Student: The target is a blue (type 1) copper domain-containing protein from unclassified Acidobacteriota.

Target sequence: MKVRITGPGAGCTPHDTLAEVMNFNGLFLAPLSRRRLLFGSLTIPLTLVGCGRKRTSSGQQIVDLFIESDGDFLAFRPDTLTCPSGALVRLTFHHAGQFLSALHNWVLVSPHQMEAVDKDVEKTDGIISKDDSRVIAAVPMCGKGETVMTQFTAPPPGDYPFFCSTPGHAVDMNGILHVTE

Starting minibinder: MSYPYNEEYVDEYFEIMEQLKEYFPELYEEFKRGNEKLKEKYPGSDYKYAYVFSDAEMDEIRELLEEAKAQ

Co-folded model of the target and the binder:
């Protein structure tokens, strides 16, 4: 599945800003003034304030993270991510390969479990079991040019390994999620 | 800390890189940059060009190069 993200986590995402305006019905108005405004005089949009903190309806912080393969080289870019504990993390992985057919994913596991999980999934050609309690989050396997996503609640503070579970890849294609207080 | 690598491909890695430089320069630059990053990650390593390919990658790269040379 390919998904294009227009801003790799830089500041406010375009989607959040547009969702805030949400005049979905009025696309025919490319506008008239950007707004609804023959519809009433309202204050100038606060969207000019820049990014507010994103939160769920229950008040949980939302953190958007982006990571990709390092082109066709077997590595992640970046190989370190950071988020606060307890946040809703929305993780996007992009397969940036152009020439080779290798599949990649992103698999986040409990501390010190990368080698054991990688070894166990060798028998399943890298396929992660949804019942593996050592796996905190994963994206589906994807091919070059594709983008995949997952969401998870950030675990307690600490360092958590992530890796590509395609057989043979974890040796070079791994990194650390640093979860802060 | 030692860098993990597959010794079987070390000599072939350099031969492949010279061919990639000629036929697939964009891929060459990616691998060159990636190997420089690995040297920074493992600064005590005795192996300066320690990125190695899996068997499947080696087969695919050999095929790409064979096709390009057959021009």
């Amino acid at each position: 599945m390919k998904v294009r993200i227009t801003g790799p986590g830089a500041g406010c995402t375009p989607h959040d800003t547009l969702a805030e305006v949400m005049n979905f019905n009025g696309l025919f108005l490319a506008p008239l003034s950007r707004r609804r405004l023959l519809f009433g005089s309202l204050t100038i949009p606060l969207t000019l304030v820049g990014c507010g903190r994103k939160r769920t309806s229950s008040g949980q912080q939302i953190v958007d993270l982006f990571i990709e393969s390092d082109g066709d080289f077997l590595a992640f870019r970046p190989d370190t991510l950071t988020c606060p504990s307890g946040a809703l993390v929305r993780l996007t992985f992009h397969h940036a390969g152009q020439f080779l057919s290798a599949l990649h994913n992103w698999v986040l596991v409990s501390p010190h479990q990368m080698e054991a999980v990688d070894k166990d999934v060798e028998k399943t050609d890298g396929i992660i079991s949804k019942d593996d309690s050592r796996v905190i989050a994963a994206v589906p396997m994807c091919g070059k040019g594709e983008t995949v996503m997952t969401q998870f609640t950030a675990p307690p503070p600490g360092d958590y390994p992530f890796f590509c579970s395609t057989p043979g890849h974890a040796v070079d294609m791994n990194g650390i999620l640093h979860v802060t207080e | 800390m030692s860098y993990p690598y597959n010794e079987e491909y070390v000599d072939e890695y350099f031969e492949i890189m010279e061919q990639l430089k000629e036929y697939f320069p964009e891929l060459y630059e990616e691998f060159k940059r990636g190997n420089e990053k690995l040297k920074e990650k493992y600064p005590g390593s005795d192996y300066k060009y320690a990125y190695v390919f899996s068997d499947a990658e080696m087969d695919e790269i050999r095929e790409l190069l064979e096709e390009a040379k057959a021009q």

Tutor: Every structure and outcome we discuss is a model's prediction, plausible but untested by experiment.

Student: The first round puts alanine in place of the binder's Pro4 and methionine in place of Phe31. What happens?

Tutor: The pair is predicted to be harmful. Phe31, on helix 2, rests against the target's Asp72 and Phe73, whereas methionine makes no lasting contact. The binder shifts, and its Tyr3 loses a hydrogen bond to the target's Asp172. Position 4 touches nothing either way, so I suspect the missing ring, though the mutations aren't separated.

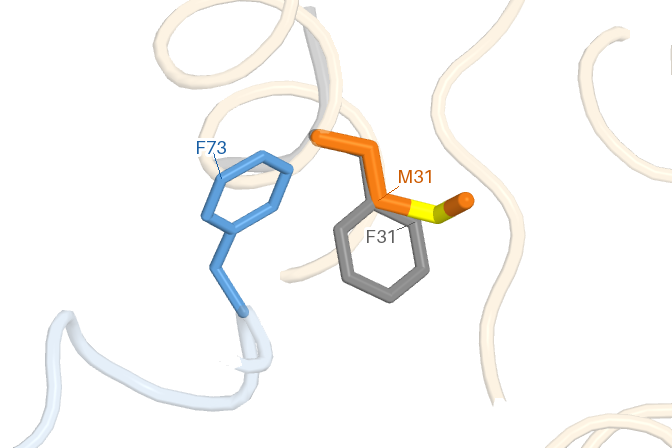
Methionine (orange) in place of Phe31 (gray) near the target's Phe73 (blue), with the old binder laid onto the new pose. Here and below, any dashes link polar atoms that lie close in one sampled model; the text follows the consensus of the predictions, so the two can differ.

Student: What about isoleucine in place of Glu30 and alanine in place of Gly34?

Tutor: That is predicted to be very harmful, leaving no reliable binding pose. Glu30 hydrogen-bonds to the backbone of the target's Asp72, which isoleucine's side chain cannot do. Gly34 grazes the target's Phe73, so even an added methyl might crowd it.

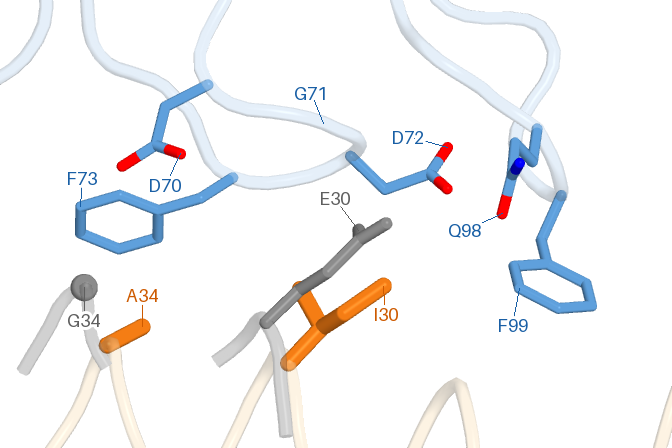
Isoleucine in place of Glu30 and alanine in place of Gly34, by the target's Asp70 to Phe73.

Student: And glycine in place of Lys37, on its own?

Tutor: It is predicted to be harmless, but no gain, so we keep the starting design. Lys37's salt bridge to the target's Asp70 disappears, suggesting that this pairing is dispensable.

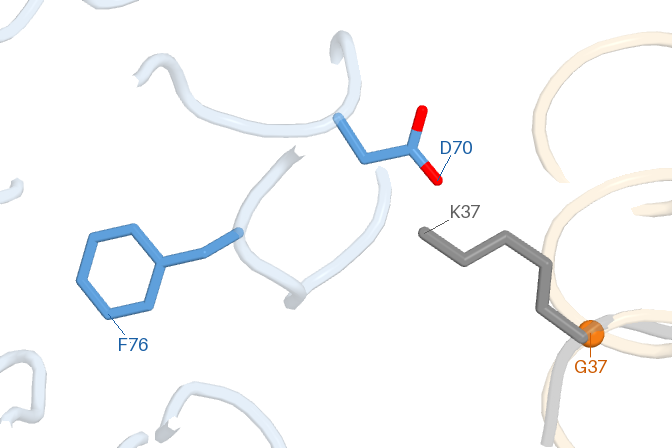
Glycine in place of Lys37, with the target's Asp70 and Phe76.

Student: Suppose helix 3 gets lysine in place of Tyr51.

Tutor: Again the mutation is predicted to be harmless, and it isn't kept. Tyr51 has no stable contact here, and lysine only brushes the target's Asp172, without forming a salt bridge.

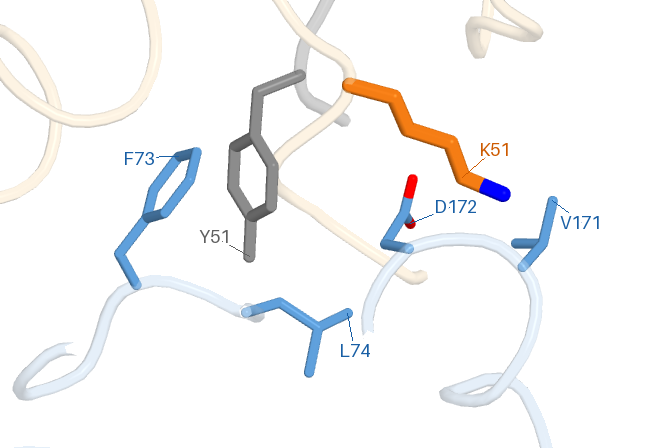
Lysine in place of Tyr51, near the target's Phe73, Leu74 and Asp172.

Student: How about threonine in place of Lys37 with arginine in place of Glu60?

Tutor: Together they are predicted to be severely harmful, and the model cannot place the binder with confidence. Glu60, on helix 4, lies against the target's Leu100 and Ser101, hydrogen-bonding to the serine's backbone and side chain. Arginine is longer, oppositely charged and a hydrogen-bond donor. Since Lys37 could go without cost, arginine is the likelier cause.

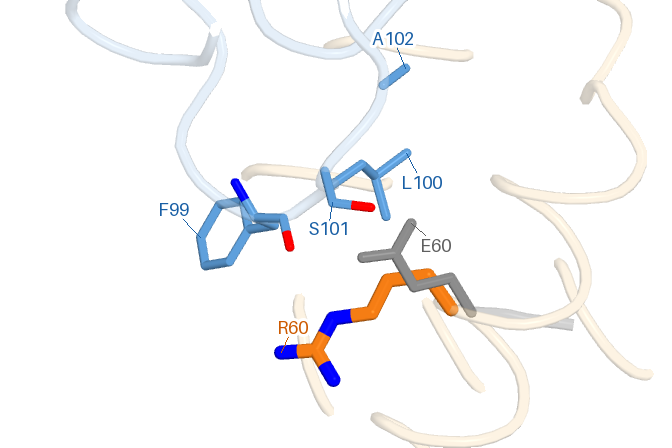
Arginine in place of Glu60, laid onto the earlier pose beside the target's Leu100 and Ser101.

Student: Next comes threonine in place of Ser54.

Tutor: This one is predicted to be helpful, and it gives us a new working design. Ser54, in a binder loop, has no consistent contact, while threonine nestles against the target's Gly168. Its extra methyl probably fills space over the backbone that glycine leaves exposed.

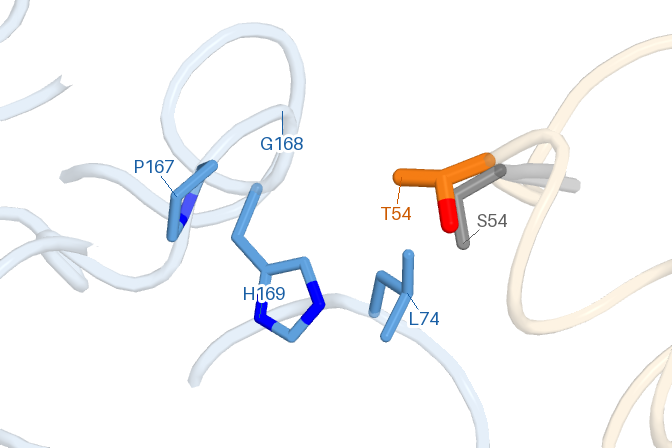
Threonine in place of Ser54, by the target's Pro167, Gly168 and His169.

Student: On that background, what do glutamate in place of Phe24 and valine in place of Glu57 do?

Tutor: They are predicted to be harmful. Phe24 leans on the target's Phe99, which glutamate hardly reaches. Glu57 touches the target's Leu74 and hydrogen-bonds to His169, and valine does neither. Helix 2 finds some new contacts, but Phe31 leaves the target's Asp72 and Phe73. Either substitution could be responsible.

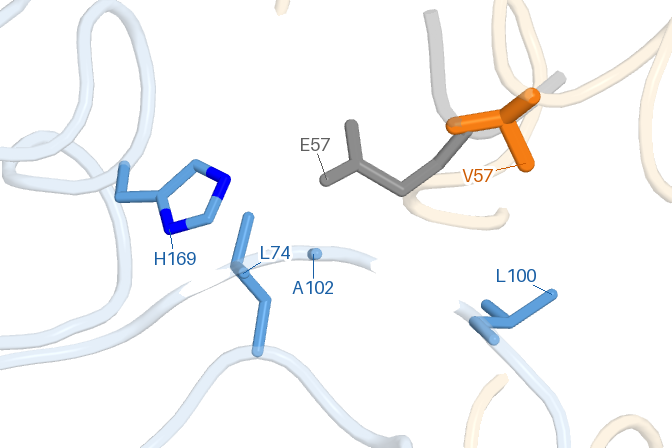
Valine in place of Glu57, with the target's Leu74, Leu100 and His169.

Student: What if we put lysine in place of Glu30 and glutamate in place of Lys41?

Tutor: The double reversal is predicted to be highly harmful, with no dependable pose. Glu30 sits near the target's negative Asp72, so lysine might look attractive, but it cannot accept a backbone hydrogen bond. Meanwhile, Lys41's salt bridge with the target's Asp79 gives way to potential repulsion.

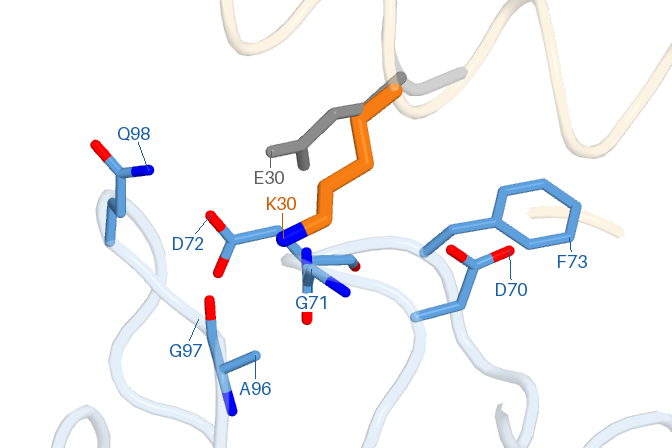
Lysine in place of Glu30, laid onto the earlier pose near the target's Asp70 to Phe73.

Student: And threonine in place of Glu30, with alanine in place of Val52?

Tutor: That combination is predicted to be harmless, leaving the working design unchanged. Threonine only skims the target's Asp70 to Phe73, and position 52 trades the target's Phe73 for Asp172. So the hydrogen bond from position 30 is apparently not essential, at least with a small polar replacement.

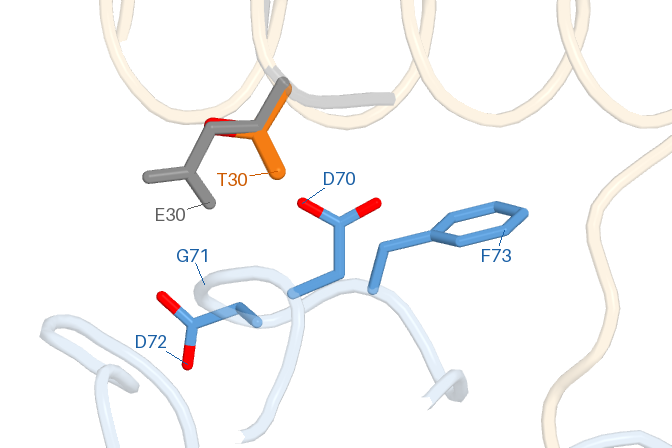
Threonine in place of Glu30 near the target's Asp70 to Phe73, with the old binder laid onto the new pose.

Student: How does phenylalanine in place of Glu30 fare, with serine in place of Gly34?

Tutor: This round is predicted to be strongly harmful. The ring lies on the target's Gly71, Asp72 and Phe73, without the hydrogen bond, and serine also meets Phe73. But the binder moves: despite new contacts elsewhere, Leu27 and Phe31 lose the target's Asp72, and Leu38 loses Phe73. Added bulk may be displacing helix 2. Both rounds enlarging Gly34 also change position 30, so we can't apportion the harm.

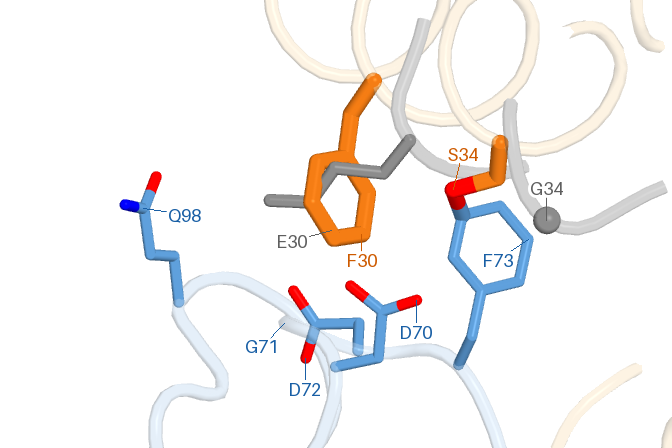
Phenylalanine in place of Glu30 and serine in place of Gly34, by the target's Gly71, Asp72 and Phe73.

Student: Now take aspartate in place of Glu30 and alanine in place of Tyr49.

Tutor: These are predicted to be helpful, and both join the working design. Like glutamate, aspartate touches the target's Gly71 and bonds to Asp72's backbone, despite the nearby like charge. The pose adjusts, and the binder's Arg33 gains a hydrogen bond to the backbone of the target's Asp70. A shorter acid may seat the helix better, although position 49, with no contact before or after, could contribute indirectly.

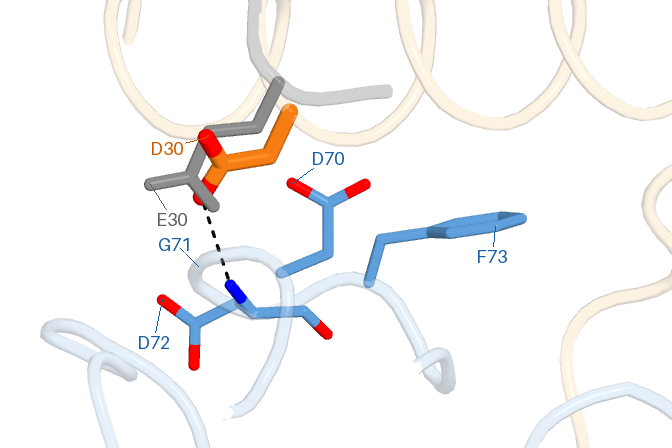
Aspartate in place of Glu30 near the target's Gly71 and Asp72, with the old binder laid onto the new pose.

Student: What follows from arginine in place of Tyr3 and isoleucine in place of Phe24?

Tutor: The pair is predicted to be helpful and is carried forward. By now Tyr3 scarcely meets the target's Asp172, and arginine holds no contact. Isoleucine stays on the target's Phe99, so a hydrophobic side chain seems sufficient without a ring. As the binder shifts, Val52 settles on the target's Phe73 and Leu74, Tyr51 leaves Phe73, and Arg33 leans into the target's Asp70. That repacking may explain the gain, whichever mutation drives it.

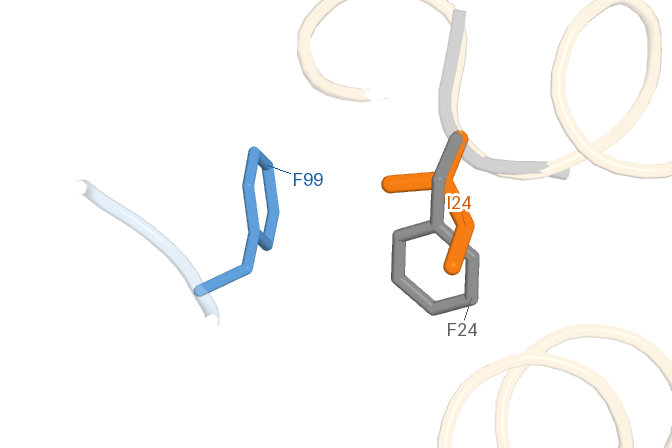
Isoleucine in place of Phe24, beside the target's Phe99.

Student: Consider arginine in place of Lys37 and alanine in place of Leu38.

Tutor: That is predicted to be harmful. Arginine preserves the salt bridge to the target's Asp70, but alanine falls short of Phe73, which Leu38 covers. The binder's Arg33 and Thr54 also lose packing. Shortening the leucine is the more plausible cause.

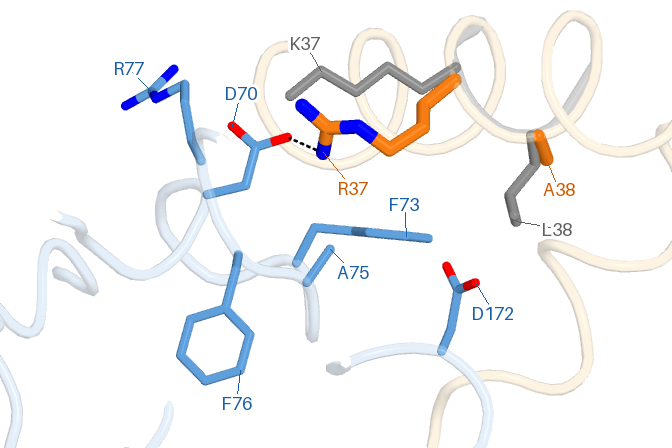
Arginine in place of Lys37 and alanine in place of Leu38, with the target's Asp70 and Phe73.

Student: What about tyrosine in place of Phe31 and histidine in place of Arg33?

Tutor: These too are predicted to be harmful. Tyrosine retains the target's Phe73 but not Asp72. Histidine, shorter and mostly uncharged, loses Arg33's salt bridge, hydrogen bond and packing with the target's Asp70. The binder slides and Val52 loses its contacts, which a new salt bridge from Lys41 to the target's Asp79 apparently cannot offset.

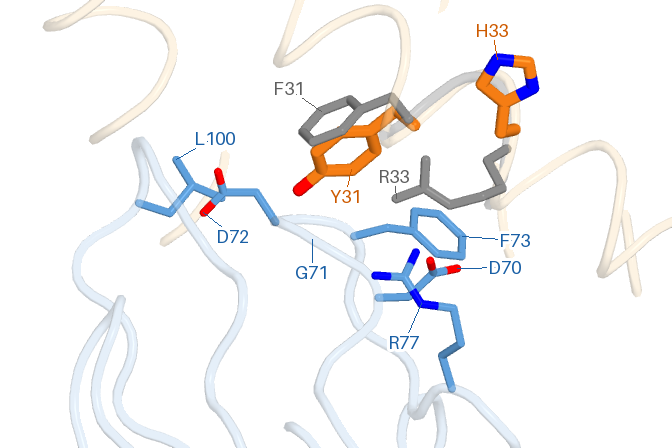
Tyrosine in place of Phe31 and histidine in place of Arg33, by the target's Asp70, Asp72 and Phe73.

Student: And valine in place of Tyr13, with leucine in place of Ile61?

Tutor: Those mutations are predicted to be very harmful. Tyr13, on helix 1, just grazes the target's Phe73, and valine loses that touch. Ile61 sits against the target's Leu100, which leucine barely meets. The pose changes, taking Phe31 and Val52 off the target's Phe73. The direct losses seem small for such an effect, so the binder's own packing may be disturbed too.

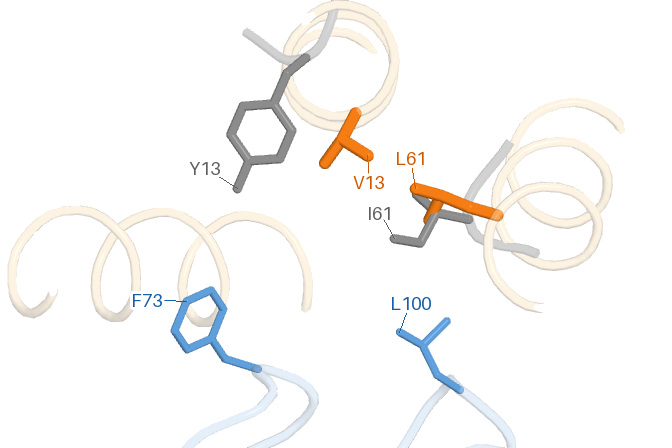
Leucine in place of Ile61 and valine in place of Tyr13, with the target's Phe73 and Leu100.

Student: Which design comes out best overall?

Tutor: The one carrying Arg3, Ile24, Asp30, Ala49 and Thr54. It is predicted to be far better than the start, with a confidently modelled interface.

Final sequence: MSRPYNEEYVDEYFEIMEQLKEYIPELYEDFKRGNEKLKEKYPGSDYKAAYVFTDAEMDEIRELLEEAKAQ

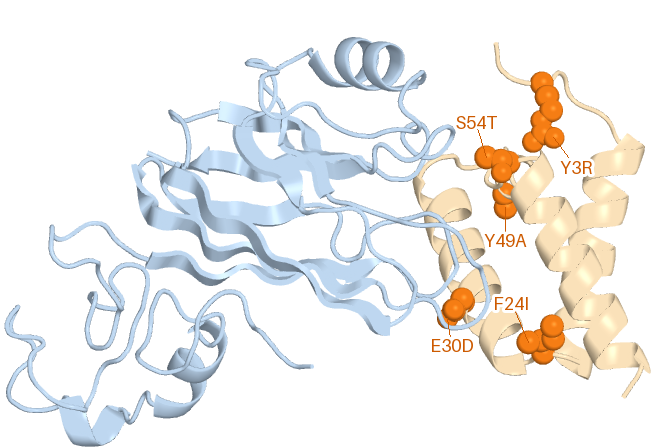
The final complex, with the target pale blue, the binder pale orange and side chains that differ from the start as orange spheres.

Student: So what does this target want from a binder?

Tutor: The predictions favor hydrophobic cover for its loops. The binder's Phe31, Leu38, Val52 and Phe53 gather around the target's Phe73. Ile24, Leu27 and Leu64 cover the target's Phe99, while Phe53 and Ile61 meet Leu100. Threonine at binder position 54 adds a useful contact with the target's Gly168.

Around these, they favor well-placed polar groups: the binder's Asp30 for the backbone of Asp72, Arg33 for Asp70, Glu57 for His169 and Glu60 for Ser101. The salt bridge from Lys37 looks optional.

They argue against a large hydrophobic or positive residue at binder position 30, enlarging Gly34, reversing the charge at 41 or 60, putting a charge at 24, shrinking Leu38, or replacing Phe31, Arg33 or Ile61. Those warnings all come from paired mutations, so each is tentative.